Q: The target is a thioesterase from Sterolibacteriaceae: MFGQPFQFAISRQLSTLPTVPMKFDPRRLAAGAYPFAMTVEPRFADMDIVKHINNLAVAEYYEEARVRFLMEVLGEDFLFRAREFRLLVARASYDYLHEARYPTPLEVRAGIARLGRSSFDLAMALFQDERCIGLADVVKVHLVAGKPAPLPAELRAQLESRALRLAPTG

The starting nanobody, numbered sequentially along its chain, is: QLQLVESGGGLVQAGGSLRLSCTASGSIRIEGWFRQGPGKEREFVAYITLRFGLPYYADSVKGRFTISRDNAKNTLYLQMNSLKSEDTAVYYCAALEDSNDLESVWGKGTRVTVSS

Here is the predicted structure of the unmutated complex.
Amino acid sequence: MFGQPFQFAISRQLSTLPTVPMKFDPRRLAAGAYPFAMTVEPRFADMDIVKHINNLAVAEYYEEARVRFLMEVLGEDFLFRAREFRLLVARASYDYLHEARYPTPLEVRAGIARLGRSSFDLAMALFQDERCIGLADVVKVHLVAGKPAPLPAELRAQLESRALRLAPTG
Amino acid sequence: QLQLVESGGGLVQAGGSLRLSCTASGSIRIEGWFRQGPGKEREFVAYITLRFGLPYYADSVKGRFTISRDNAKNTLYLQMNSLKSEDTAVYYCAALEDSNDLESVWGKGTRVTVSS
């Protein structure tokens, strides 16, 4: 039966698997690392046939949180304005650490992991029952007239003020 | 071709009410209302999230306007109460920036005129 998308349910053998490099900073699992939070009330329709919240619904929880976060950081004018300014999603990745369960509320948290010249990395984490059950990462690229362009200084400052707050390594 | 139709506009007295509708064909995800008043830039009015129905309003319309959505009909609504002359505008519905091509999802708009 399905607990994960088929691309993530390949094989969990096996005592002889090679060591897999860590794909994320384990400090990402702490709710306090993130300056933004949004509560999600899961709906009955979000469940799959095995009565767990399906991964497509989880991806949509992240999407809603991303939009809410960016509206709070950048304002409506930068997200909806009819001018050459755009923020394109260039890449998204998802780590499903534990199954999401209905009907317990979830919390999506968000923060900025990296600022480039024309791009930034949005880091997100999904919590349920005070446990991190997933991670998501999105790269956004600033475009002017269809071309990458430097993040305006005001936008850069707002993004910096929402950076992740990771505990010291140790 | 994408089909996005706003309706419900008209002439109304100050203090009155109107309900706008936006219907989209196919898989277009309409989530926001915008308006453009005479001689003004297009401005944000309200949005509602597709999945969870969380509304968000511009300060100028809070408490007077209510956004809602019927996902089965792929229809977005804007209930406008206590209308003021400054609400006079052409009203548009649109998808959020995450739809990759916001310009292709703008409708023709519906005109609201509030007489004082």

A: All structures and outcomes here are computed predictions, with nothing measured in a lab.

Q: The first trial mutates the binder with Tyr47→Asp/Ala95→Thr/Asp98→Ser/Asp101→Gly. True or false: it is predicted to bind about as well as the start.

A: False; predicted binding is worse, so the start remains our template. Neither design is placed reliably enough for contacts to explain why.

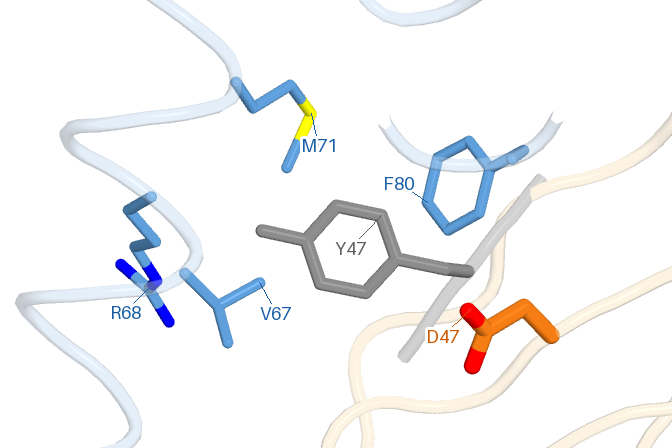
Tyr47→Asp, with the old side chain gray, the new one orange, and target Val67, Arg68, Met71 and Phe80 blue. The close-ups each come from a single predicted structure, whose polar contacts are dashed; some don't hold up in repeat predictions, and the text doesn't count them.

Q: Would I regret ordering Glu103→Tyr?

A: Not really; predicted binding is about unchanged. The binder's position stays uncertain, and the mutation isn't kept.

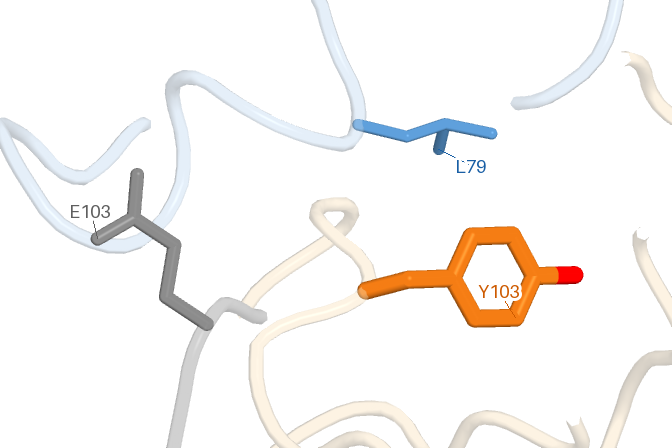
Glu103→Tyr, overlaid beside target Leu79.

Q: Is Asn100→Gln a predicted gain, loss or neutral?

A: Neutral, so the template stays. The side chain lengthens, but there is still no dependable interface to interpret.

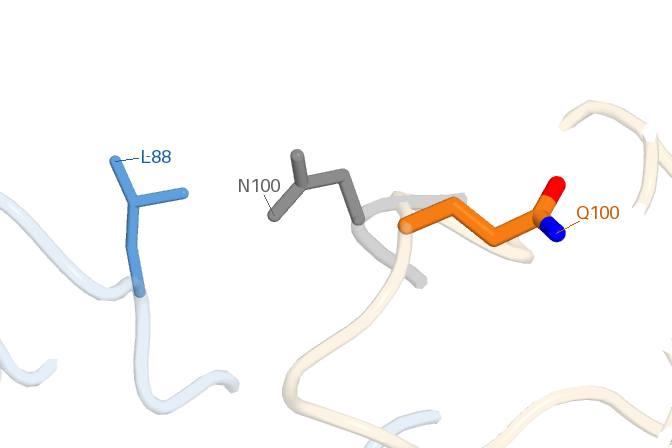
Asn100→Gln with target Leu88.

Q: Claim: Leu102→Asn and the template bind about equally in the predictions. True or false?

A: False; the variant is predicted to bind far better and becomes the template. Where the leucine design has no settled placement, Asn102 rests against target Leu79, Ala82 and Arg86 and hydrogen-bonds to the backbone of Phe85 and Leu87. Leucine is similar in size, but its side chain cannot make those bonds, so the amide probably anchors this loop.

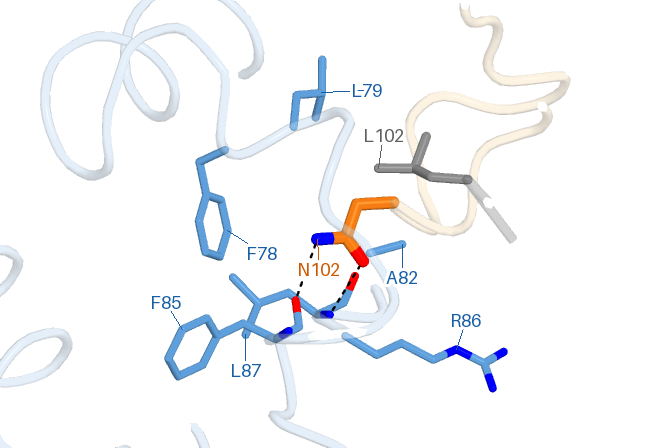
Leu102→Asn, overlaid among target Leu79, Ala82, Phe85, Arg86 and Leu87.

Q: Is Arg29→Lys/Ile30→Ser/Tyr56→Glu/Asn100→Met an order I'd regret?

A: Probably; modelled binding gets worse. Lys29 preserves a salt bridge to target Glu63, and Glu56 forms one with target Arg68 while losing Glu76. However, Ser30 gives up most of isoleucine's packing against target Val67 and Phe80, and Met100 loses a hydrogen bond to target Arg66. Any of these losses could contribute.

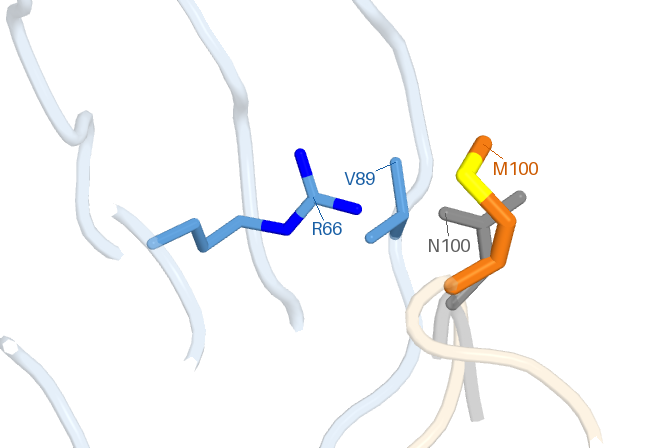
Asn100→Met with target Arg66 and Val89.

Q: Label Arg29→Glu/Ala95→Met/Asn100→Leu/Asn102→Met as gain, loss or neutral.

A: A large predicted loss, and the binder no longer docks reliably. Both hydrogen-bonding amides disappear, and Glu29 would face the like-charged target Glu63. These are plausible causes, though the trial cannot separate them.

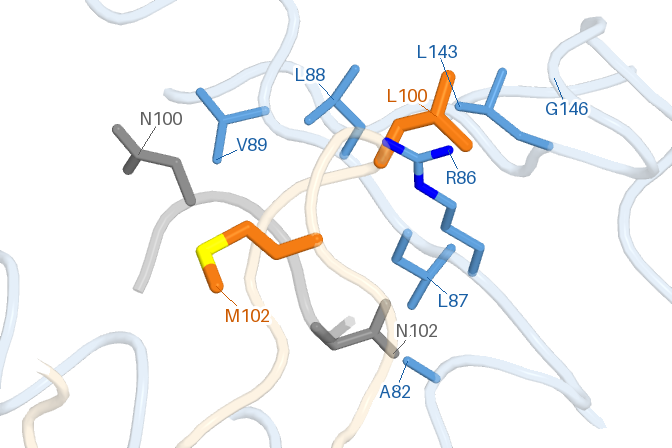
Asn102→Met/Asn100→Leu, laid onto the earlier pose near target Arg86, Leu87, Leu88 and Val89.

Q: True or false: Glu103→Arg leaves predicted binding about the same.

A: True, and the template stays. A salt bridge to target Arg86 gives way to packing against Ala82 and Arg86, with two positive charges close together. That bridge appears dispensable, or the packing compensates.

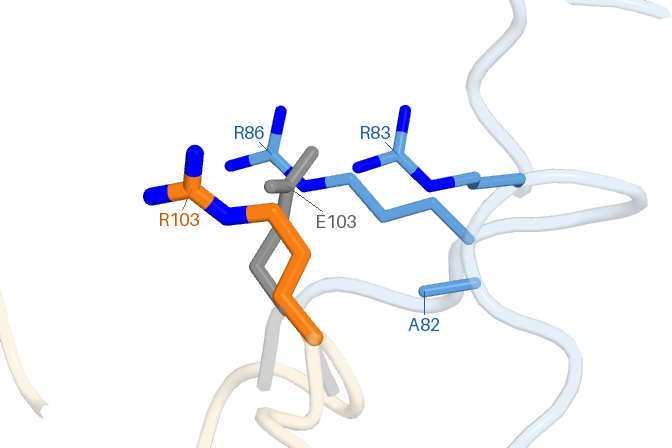
Glu103→Arg with target Ala82, Arg83 and Arg86.

Q: Would I be sorry to order Tyr47→Met/Asp101→Ser/Asn102→Ser/Ser104→Ile?

A: Probably; binding is expected to weaken. Met47 loses tyrosine's hydrogen bond to target Arg68, and Ser101 loses aspartate's salt bridge to target Arg86. Ser102 lacks asparagine's bonds to the target backbone, while Ile104 touches target Phe80 without serine's bond to its backbone. With so many polar links gone, no single mutation takes the blame.

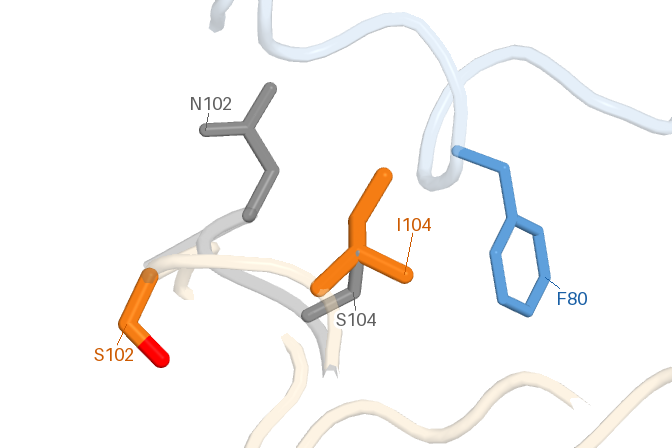
Asn102→Ser/Ser104→Ile, overlaid with target Phe80.

Q: Gain, loss or neutral for Leu54→Ala/Ser99→Pro/Asn100→Asp/Glu103→Tyr?

A: Neutral in the predictions, so none is kept. Binder position 54 only grazes the target either way. Pro99 loses serine's hydrogen bonds to target Glu63 and Arg66, and Tyr103 loses the bridge to target Arg86. Asp100 gains a salt bridge to target Arg66, perhaps offsetting them.

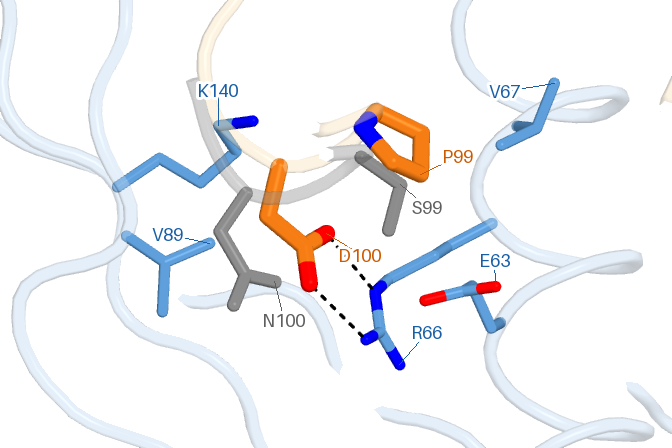
Asn100→Asp/Ser99→Pro with target Glu63, Arg66 and Val89.

Q: Claim: Leu96→Val roughly matches the template in predicted binding.

A: True; the template is unchanged. Both side chains lie against target Leu79 and Phe80, suggesting that the smaller hydrophobic residue covers this patch adequately.

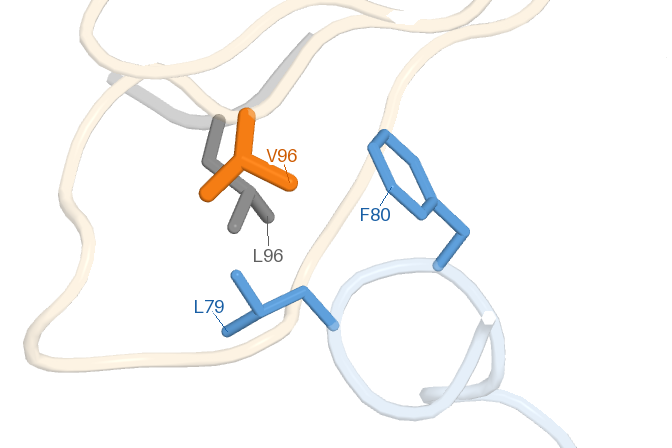
Leu96→Val with target Leu79 and Phe80.

Q: Would I regret choosing Thr49→Asp/Tyr56→Phe/Asn102→Arg/Glu103→Asp?

A: Probably; predicted binding is far worse, with no trustworthy placement. Thr49 hydrogen-bonds to target Glu64, which aspartate might repel. Arg102 replaces the backbone-binding amide with a long, positive side chain that may fit poorly beside target Arg86. Neither effect is isolated here.

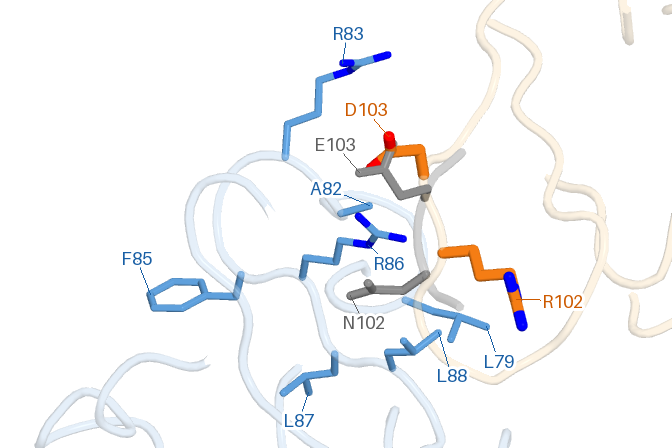
Asn102→Arg/Glu103→Asp, laid onto the earlier pose near target Leu79, Phe85, Arg86 and Leu87.

Q: How would you label Arg29→Gly/Arg51→Tyr/Tyr56→Phe/Ala95→Arg?

A: A large computed loss. Removing Arg29 and Arg51 breaks salt bridges to target Glu63 and Glu60, respectively, and Phe56 loses contact with target Glu76. Tyr51 does hydrogen-bond to target Asp46 and lean against Glu60 and Tyr61. Still, stripping positive charge from beside this acidic helix may be costly.

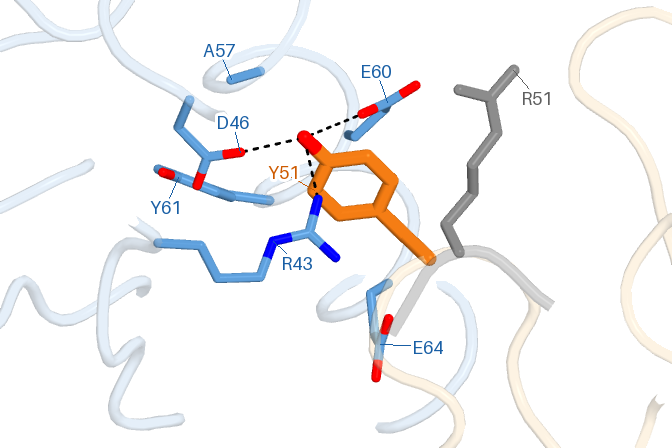
Arg51→Tyr with target Arg43, Asp46, Glu60 and Tyr61.

Q: True or false: Arg29→Tyr/Leu50→Ile/Asn100→Asp/Glu103→Tyr is expected to bind about like the template.

A: False; it is predicted to bind worse. Tyr29 trades the salt bridge with target Glu63 for a hydrogen bond, and binder position 50 makes no consistent contact either way. Asp100 loses asparagine's links to target Arg66 and Val89, while Tyr103 meets target Arg83 instead of Arg86. The combination seems to displace the loop.

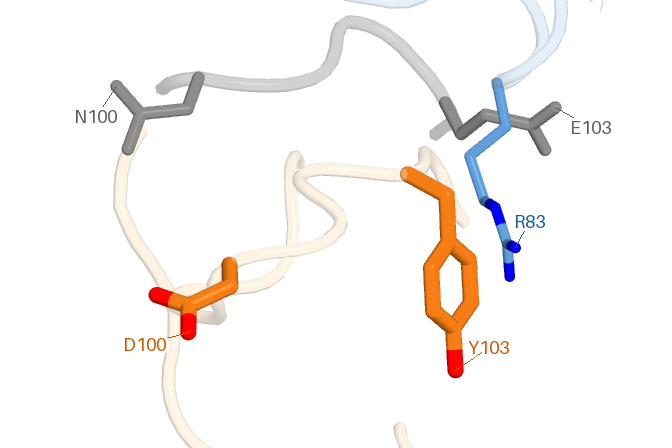
Asn100→Asp/Glu103→Tyr, overlaid with target Arg83.

Q: Would I regret ordering Asn100→Asp alone?

A: Not really; modelled binding holds level, and the template stays. Backbone pairing with target Val89 survives, and the hydrogen bond to target Arg66 becomes a salt bridge. Repulsion from nearby target Glu63 may cancel any benefit.

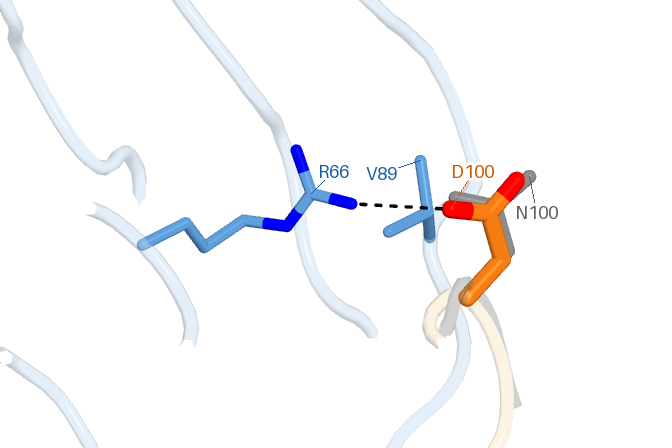
Asn100→Asp with target Arg66 and Val89.

Q: Is Tyr56→Met a gain, loss or neutral?

A: A predicted loss. Methionine still meets target Arg68 but loses both packing and a hydrogen bond with Glu76. Several neutral variants also lose that bond, so the aromatic ring's shape may matter more.

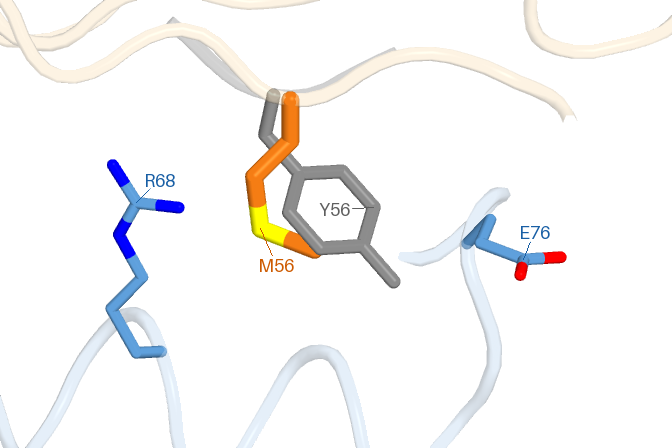
Tyr56→Met with target Arg68 and Glu76.

Q: Claim: Leu54→Gln/Tyr56→His/Ala94→Gly/Asp101→Lys makes little difference to predicted binding.

A: False; predicted binding drops. Gln54 gains a hydrogen bond to target Arg68, but His56 makes no lasting contact and Gly94 only brushes target Phe80, where alanine sits closely. Lys101 replaces the salt-bridge partner of target Arg86 with a like charge. The cost may be shared.

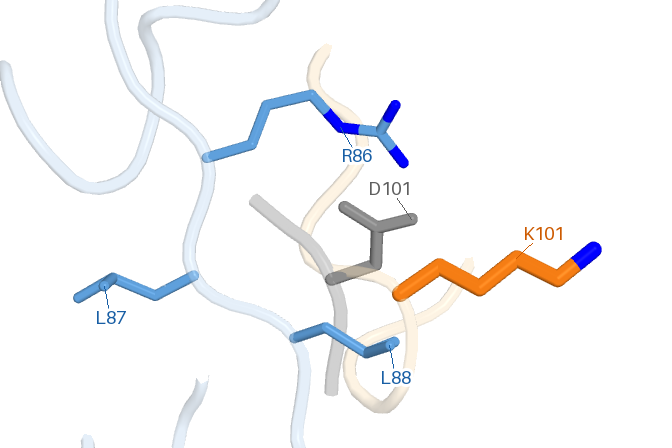
Asp101→Lys with target Arg86, Leu87 and Leu88.

Q: Is Arg29→Tyr/Leu96→Val/Ser99→Pro/Glu103→Arg something I'd regret ordering?

A: No, predicted binding improves, and it becomes the template. Tyr29 gives up a salt bridge to lie against target Glu63 and Val67, while binder Arg51 picks up a bridge to that glutamate. Pro99 loses serine's side-chain bonds but keeps its backbone bond to target Arg66, and may stiffen the loop. Val96 retains the hydrophobic contacts, and Arg103 rests against target Arg86 instead of bridging to it.

Val96 and Arg103 are each neutral alone, while Tyr29 and Pro99 also appear in combinations that bring no gain, so credit belongs to the set.

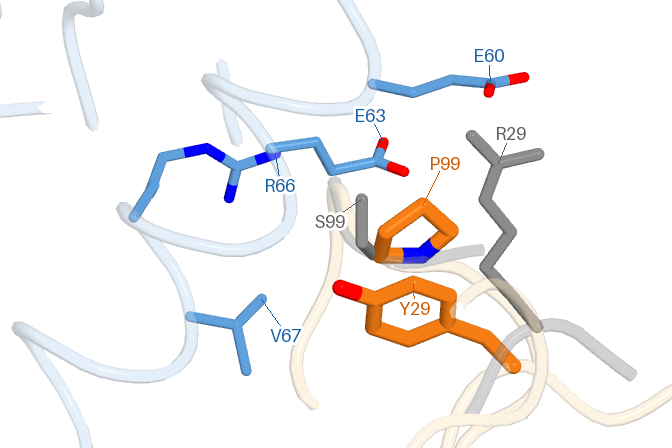
Ser99→Pro/Arg29→Tyr with target Glu60, Glu63, Arg66 and Val67.

Q: Which design is best overall?

A: The one carrying Arg29→Tyr/Leu96→Val/Ser99→Pro/Leu102→Asn/Glu103→Arg, which has a confidently modelled interface and far better predicted binding than the start: QLQLVESGGGLVQAGGSLRLSCTASGSIYIEGWFRQGPGKEREFVAYITLRFGLPYYADSVKGRFTISRDNAKNTLYLQMNSLKSEDTAVYYCAAVEDPNDNRSVWGKGTRVTVSS

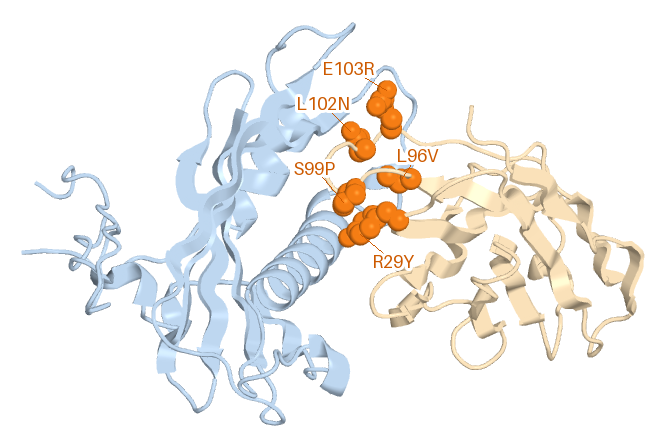
The final complex, with the target pale blue, the binder pale orange and side chains that differ from the start as orange spheres.

Q: What does this target want from a binder?

A: Above all, the predictions favor asparagine at binder position 102, bonding to the backbone of target Phe85 and Leu87. Beside it, they favor asparagine or aspartate at 100 for target Arg66 and Val89, and apparently aspartate at 101 for target Arg86.

The target's hydrophobic Leu79 and Phe80 are covered by binder Ile30 and by leucine or valine at 96. Its acidic helix takes binder Arg51 at Glu60 and Glu63, and binder Thr49 at Glu64, while target Arg68 meets binder Tyr47 and Tyr56. Binder Tyr29 and Pro99 are favored in combination with Val96 and Arg103.

The predictions discourage replacing the binder's Asn102 or Tyr56. Judging only from combined mutations, they also argue against shrinking its Ile30, removing the charge of Arg51 or Asp101, or placing acids at 29 or 49, opposite the target's glutamates.